# Reshaping a minibinder against RimM

The binder covers a mixed surface on ribosome maturation factor RimM from Erysipelothrix sp.: exposed strands and their neighboring loops, a hydrophobic patch by the C-terminus, and an acidic spot near the N-terminus.

Target sequence: MDKIKIGIIANTFGIKGELKVISESDFVEERFKVGNHLYLDQDLKVEITSFREHNNNVLIRINNLEDINLVEKYKNMEIFFDLDEIEPLEVGYYLFQLEDLDVYIKDEKVGKVIAVSKPAQTLLRIQLEDREILLPFVDAFIEKVDLDKKRVYINLIEGF

Starting minibinder, 63 residues: MTFEEYYNKAKKEVGEDKADEIVELSKENPDPYDALEKFLEGNYFSPKQLVVIWFFFIFLGNQ

Initially, binder helix 3 lies across target Leu123, Arg125 and Leu134, and the following loop meets target Gln121. Helix 4 presents Trp54 and Phe55 to the patch around target Phe141, and Lys48 to target Asp2 and Asp84.

All complexes here are modeled, so every binding outcome is a prediction, not a measurement. Each mutant is built on and compared with the template, the best design so far. Substitutions come in threes, so their individual effects remain inferences.

## The loop and the aromatic side chains of helix 4

The mutant N43R, Y44W, W54Y is predicted to bind more tightly and becomes the template. Binder Arg43 only grazes the target, while Trp44 keeps target Gln121 but leaves Ala120. Tyr54 gives up tryptophan's hydrogen bond to the target Leu134 backbone, yet still rests on Leu135, Pro136 and Phe141. Elsewhere, binder Tyr6 gains packing and a hydrogen bond with target Phe160, and Tyr33 bonds to target Glu158. The smaller ring may let the helices settle differently.

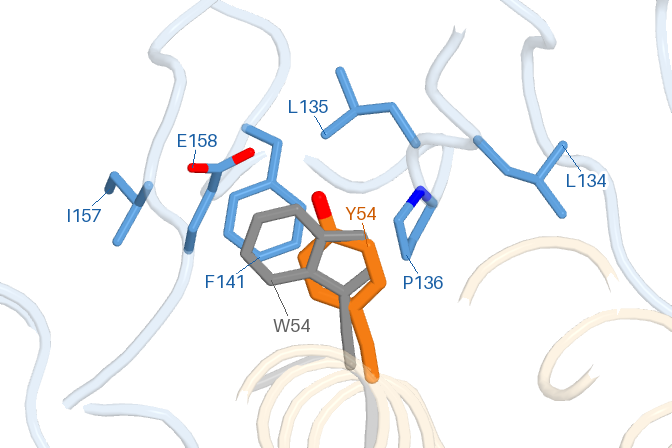
W54Y beside target Leu134, Leu135, Pro136 and Phe141, with the old side chain gray, the new one orange and target residues blue. Each close-up shows one of several predicted models, with close polar atoms joined by dashes; a bond that most other predictions lack is treated as absent in the text.

With G42A, R43L and F55V, the design comes out far behind in the prediction, and no reliable pose emerges. Binder Gly42 and Arg43 are peripheral, but Phe55 spans target Ile4, Phe141 and Ile157 through Phe160. Valine probably cannot fill that space, and replacing glycine may strain the loop.

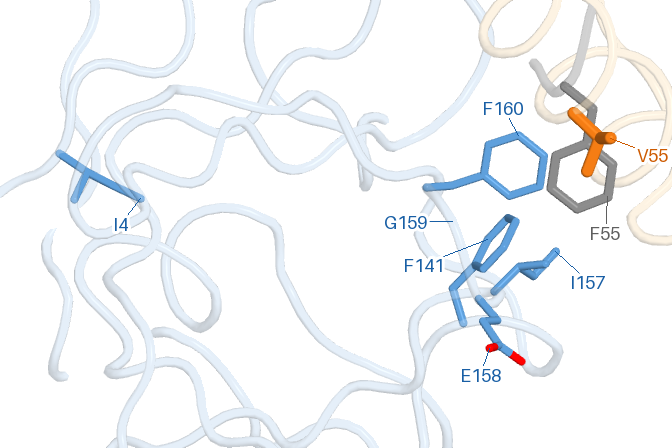
F55V with target Phe141 and Ile157 through Phe160.

## Helix 3 and the target's strands

Combining E13Q, L40V and I58T is predicted to destabilize the complex. Binder Gln13 removes a like-charge pairing with target Asp2, and Thr58 trades packing on target Glu158 for a hydrogen bond to its backbone. However, the shorter Val40 loses leucine's fit against target Pro119 and Leu123, which may outweigh the polar gains.

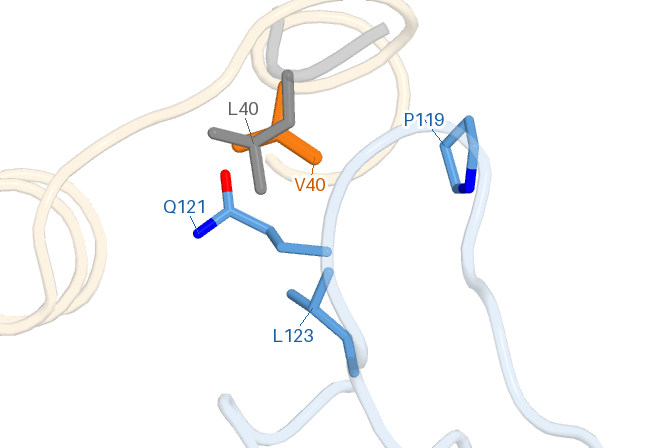
L40V near target Pro119, Gln121 and Leu123.

The mutant Y33W, R43M, I58K is predicted to bind more weakly. Binder Trp33 still covers target Ile133 and Leu134, but hydrogen-bonds to the Glu132 backbone instead of Glu158. Met43 stays peripheral, and Lys58 drops isoleucine's contact with target Glu158 without forming a steady salt bridge. Binder Tyr6 also loses its bond to target Phe160, suggesting a looser hold on the C-terminus.

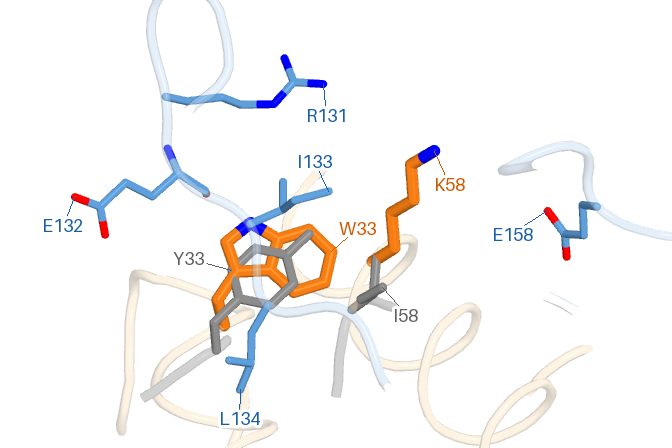
Y33W and I58K with target Glu132, Ile133, Leu134 and Glu158.

Y33W together with W44L and K48V is predicted to destabilize the complex severely, leaving the binder's placement uncertain. Trp33 allowed a pose in the previous mutant, so suspicion falls on its partners. Leucine offers target Gln121 less surface than tryptophan, and valine cannot reproduce the salt bridges from binder Lys48 to target Asp2 and Asp84.

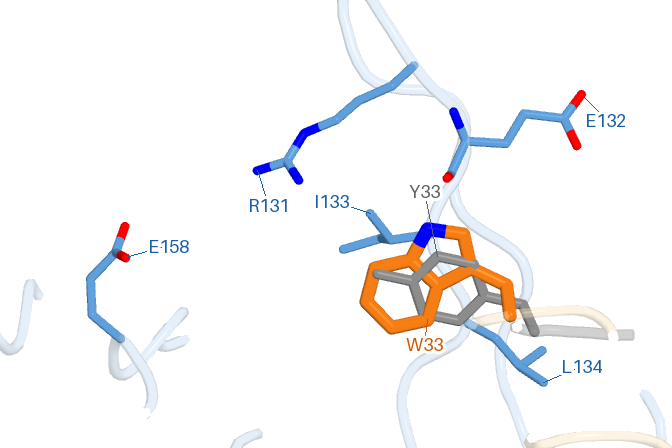
Y33W beside target Glu132, Ile133, Leu134 and Glu158.

Much weaker binding is predicted for D34G, E41D and L50M, again without a dependable pose. In the template, binder Asp34 pairs with target Arg125, Glu41 skims target Pro119, and Leu50 lies against Pro136. Glycine removes the salt bridge and may loosen helix 3, though the other substitutions could contribute.

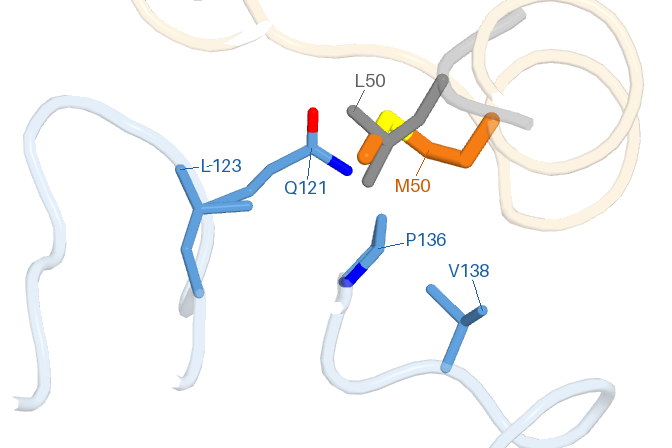
L50M among target Gln121, Leu123, Pro136 and Val138.

The mutant E37F, L40Q, P47K falls far behind in the prediction and has no convincing docked position. Phenylalanine cannot replace binder Glu37's hydrogen bond to target Ser117 or its salt bridge to Arg125. Gln40 brings a polar group to a hydrophobic contact, and Lys47 replaces a compact ring lying against target Ile86 and Pro88.

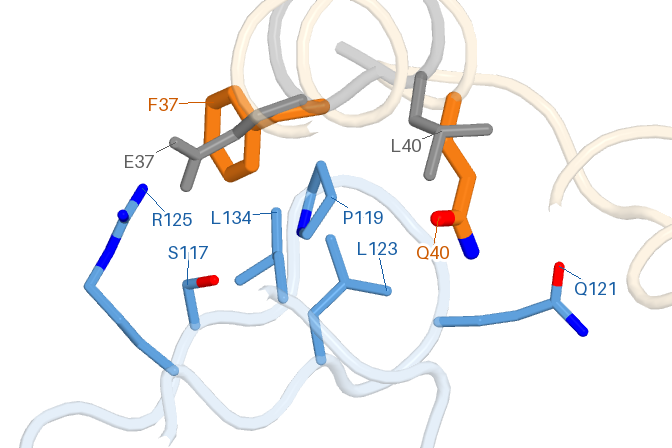
E37F and L40Q with target Ser117, Pro119, Leu123 and Arg125.

## Helix 1, the acidic spot and the interface rim

Introducing K12R, L36M and E41V is predicted to stabilize the complex greatly, and this mutant becomes the template. Binder Arg12 forms a salt bridge with target Asp2, where lysine had no steady partner. The flexible Met36 settles onto target Leu134, which leucine only brushed. Val41 remains marginal, but neighboring Gly42 gains a backbone-to-backbone hydrogen bond with target Pro119. These gains plausibly outweigh the packing lost at binder Leu50 and Ile58.

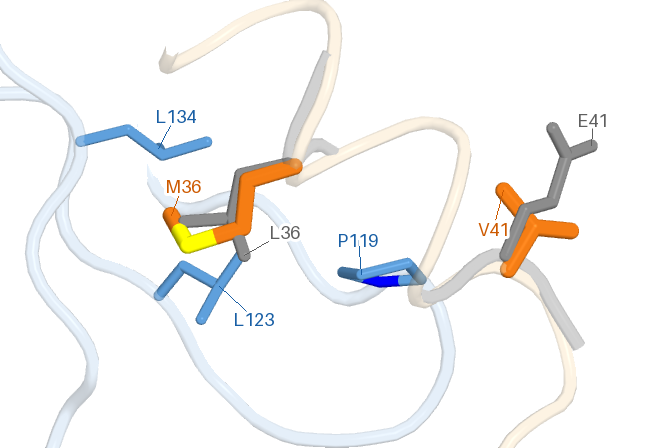
L36M and E41V near target Pro119, Leu123 and Leu134.

Three reversions, R12K, W44Y and Y54W, are predicted to weaken binding greatly. Binder Lys12 loses the salt bridge to target Asp2, while Tyr44 keeps target Gln121. Trp54 regains its bond to the target Leu134 backbone and reaches Phe160, but binder Tyr6 loses its bond to that terminal residue, and Leu40 leaves target Pro119. A local gain can evidently accompany a poorer overall fit.

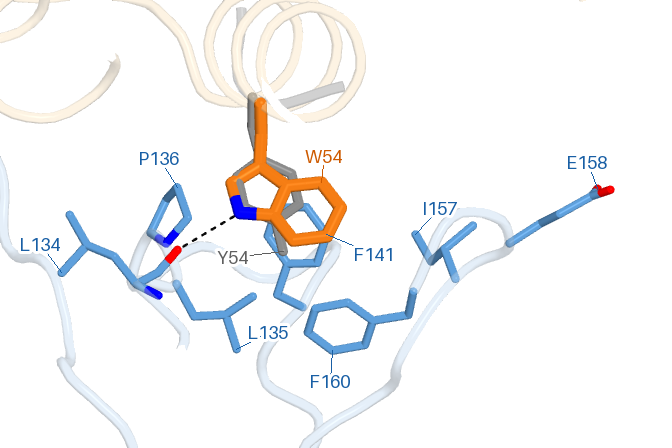
Y54W with target Leu134, Pro136, Phe141 and Phe160.

The mutant K9L, E13K, E37D comes out far behind in the prediction, with no trustworthy pose. Lys13 might seem a good match for target Asp2, but Leu9 removes an existing salt bridge to that residue. Binder Asp37 keeps glutamate's charge with less reach, perhaps too little for target Ser117 and Arg125.

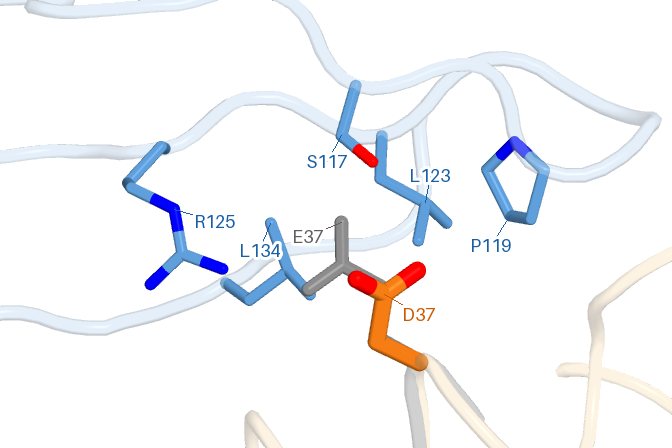
E37D, laid onto the template's pose, near target Ser117, Arg125 and Leu134.

R12K, V41T and P47E are together predicted to destabilize the complex strongly. Binder Lys12 again has no steady contact, while Thr41 meets target Pro119 as Leu40 loses it. Glu47 abandons target Ile86 and Pro88 and hydrogen-bonds to the Ala140 backbone, but this brings its charge close to target Asp139, a likely penalty. The bond from binder Tyr6 to target Phe160 also disappears.

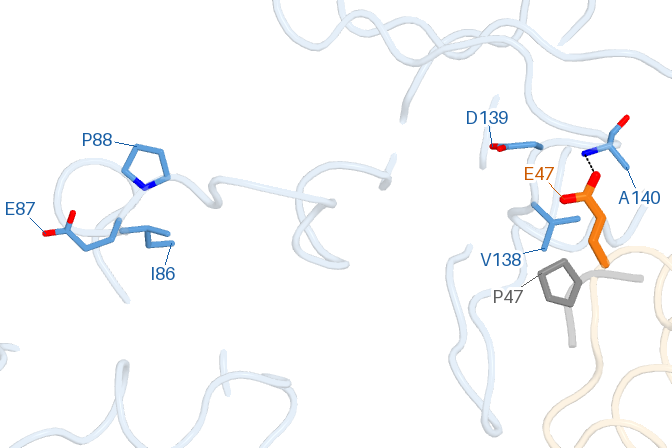
P47E between target Ile86 and Pro88 and the Val138 to Ala140 segment.

The prediction has Y33W, W44H and P47M binding much more weakly. Binder Trp33 adds a bond to the target Glu132 backbone, and His44 touches target Ala120 and Gln121. Met47 leaves target Ile86 and Pro88 much as glutamate did, despite being uncharged, so losing proline's shape may matter in itself. Binder Phe55 also loses target Phe141, and Tyr6 its bond to Phe160.

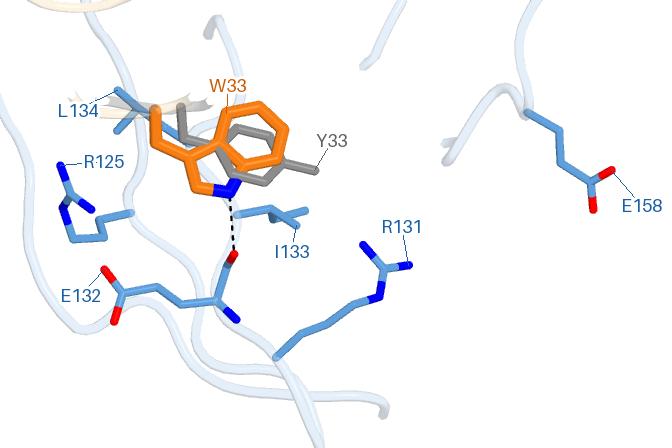
Y33W with target Arg131, Glu132, Ile133 and Leu134.

## The hydrophobic patch and its flanking loops

For E13H, F45T and F55Q, the prediction is much weaker binding and an unresolved pose. His13 removes an acidic neighbor of target Asp2. Binder Phe45 bonds to target Gln121 through its backbone, so its ring may instead support the binder's fold. Polar Gln55 is probably a poor match for target Phe141, Ile157 and Phe160.

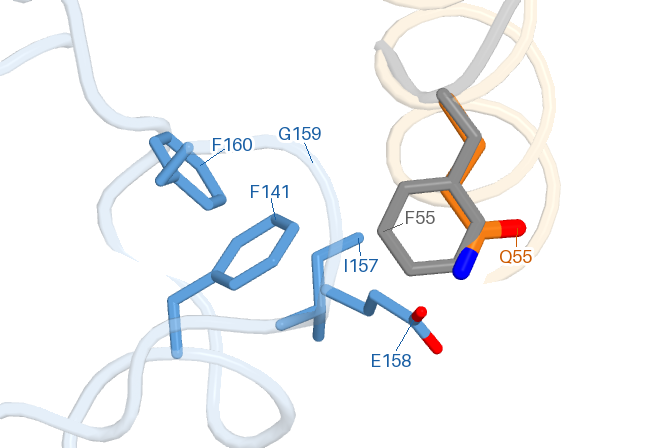
F55Q facing target Phe141 and Ile157 through Phe160.

The mutant Y33I, D34H, F55L lands far behind in the prediction, also without a settled pose. Isoleucine and leucine stay hydrophobic but lack the flat rings that cover target Ile133 and Leu134 and the Phe141 patch. Binder His34 gives up the negative charge facing target Arg125, so ring loss is only one possible cause.

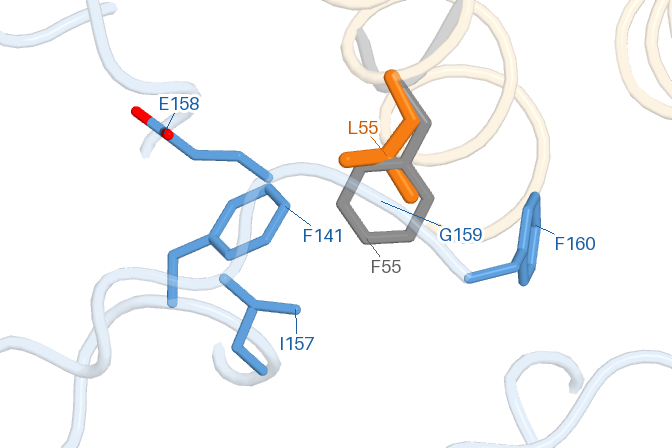
F55L, placed on the template's pose, with target Phe141, Ile157 and Phe160.

A large destabilization is predicted for K9R, W44I and P47E. Though still positive, binder Arg9 keeps neither lysine's salt bridge to target Asp2 nor its packing on Phe160. Binder Met1 and Tyr6 lose Phe160 too, suggesting that helix 1 disengages. Ile44 retains target Gln121, while Glu47 again leaves target Ile86 and Pro88 and approaches the like-charged Asp139.

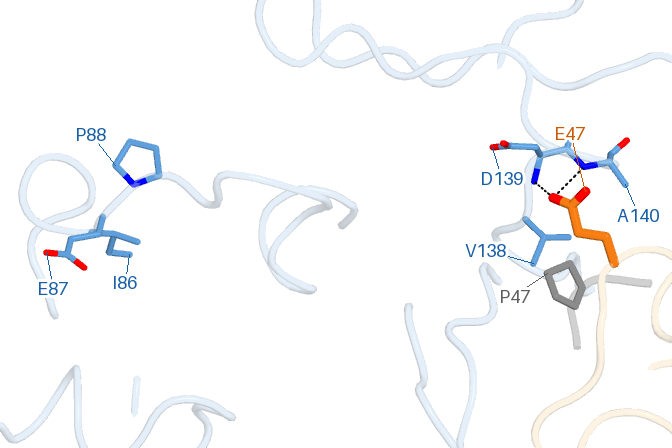
P47E with target Ile86, Pro88, Asp139 and Ala140.

With L40W, L50I and Y54F, binding is predicted to be far weaker, and the model cannot place the binder reliably. Trp40 may be too bulky against target Pro119 and Leu123. Binder Leu50 has little target contact to lose, and Phe54 keeps a ring for target Pro136 and Phe141. The template's contacts do not show whether the missing hydroxyl matters.

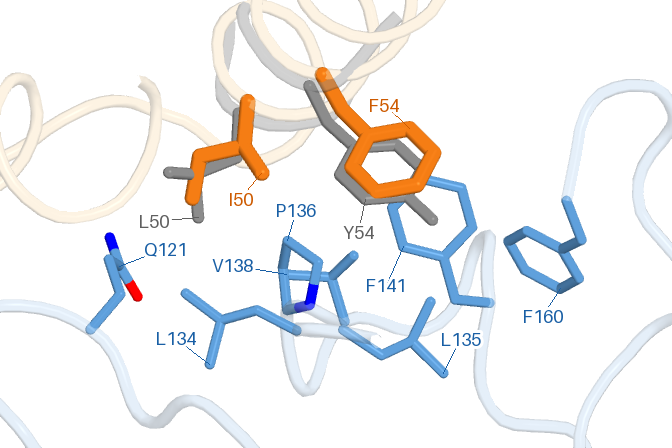
Y54F and L50I near target Gln121, Pro136, Val138 and Phe141.

The combination Y6L, L40K, R43Y comes out far behind in the prediction and yields no credible pose. Binder Leu6 cannot make tyrosine's hydrogen bond to the target Phe160 backbone, and Lys40 brings charge to nonpolar target Pro119 and Leu123. Position 43 makes little contact, so it is a less obvious cause.

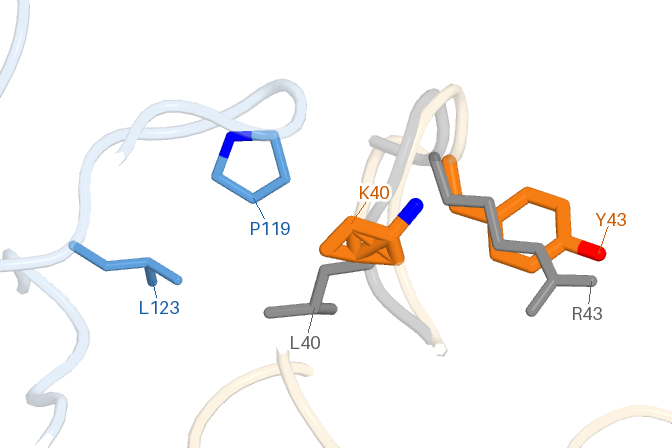
L40K and R43Y, overlaid on the template's pose, with target Pro119 and Leu123.

W44E, P47K and V51E are predicted to destabilize the complex greatly, leaving its geometry uncertain. Charged side chains replace binder residues that lay against target Gln121, Pro88 and Phe141, respectively. Glu51 looks especially costly, since valine nestles among target Leu83, Ile86 and Phe141, where a carboxylate would lose water without gaining a partner.

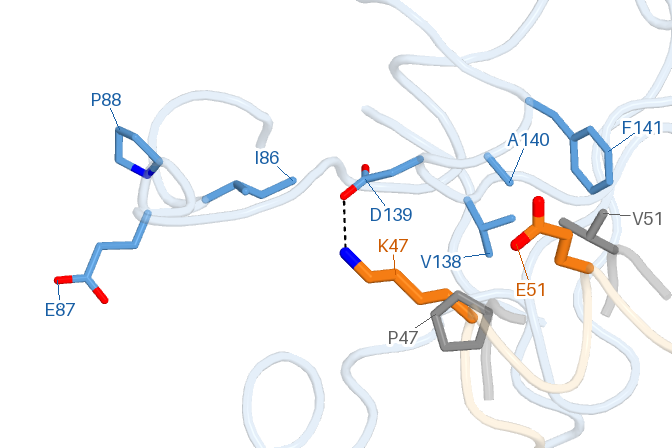
P47K and V51E with target Ile86, Pro88, Val138 and Phe141.

## The interface as a whole

The best design carries K12R, L36M, E41V, N43R, Y44W and W54Y. It is predicted to bind far more tightly than the starting design, with a confidently modeled interface.

Final sequence: MTFEEYYNKAKREVGEDKADEIVELSKENPDPYDAMEKFLVGRWFSPKQLVVIYFFFIFLGNQ

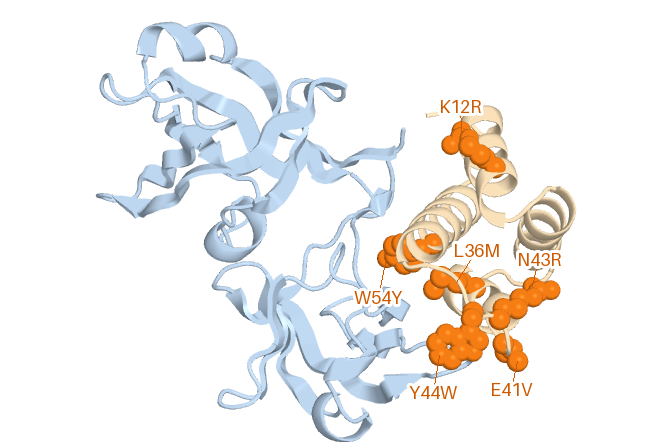
The final complex, with the target pale blue, the binder pale orange and side chains that differ from the start shown as orange spheres.

The predictions favor aromatic binder residues Tyr54 and Phe55, with nonpolar Val51, on the patch around target Phe141, and Tyr6 holding target Phe160. Along the strands, they favor Tyr33 and Met36 over target Leu134, and a medium-sized hydrophobe, Leu40, against Pro119 and Leu123. Binder Pro47 suits target Ile86 and Pro88, while the loop bearing Trp44 grips target Pro119 and Gln121, partly through its backbone.

Around this core, the predictions favor complementary charges of suitable reach: binder Lys9, Arg12 and Lys48 at target Asp2, Lys48 also at Asp84, and binder Asp34 and Glu37 at target Arg125. Although no substitution is isolated, they argue against removing the ring at binder position 55, replacing Leu40 or Pro47, putting charge into hydrophobic contacts or an acid beside target Asp139, and trading established packing for a new hydrogen bond.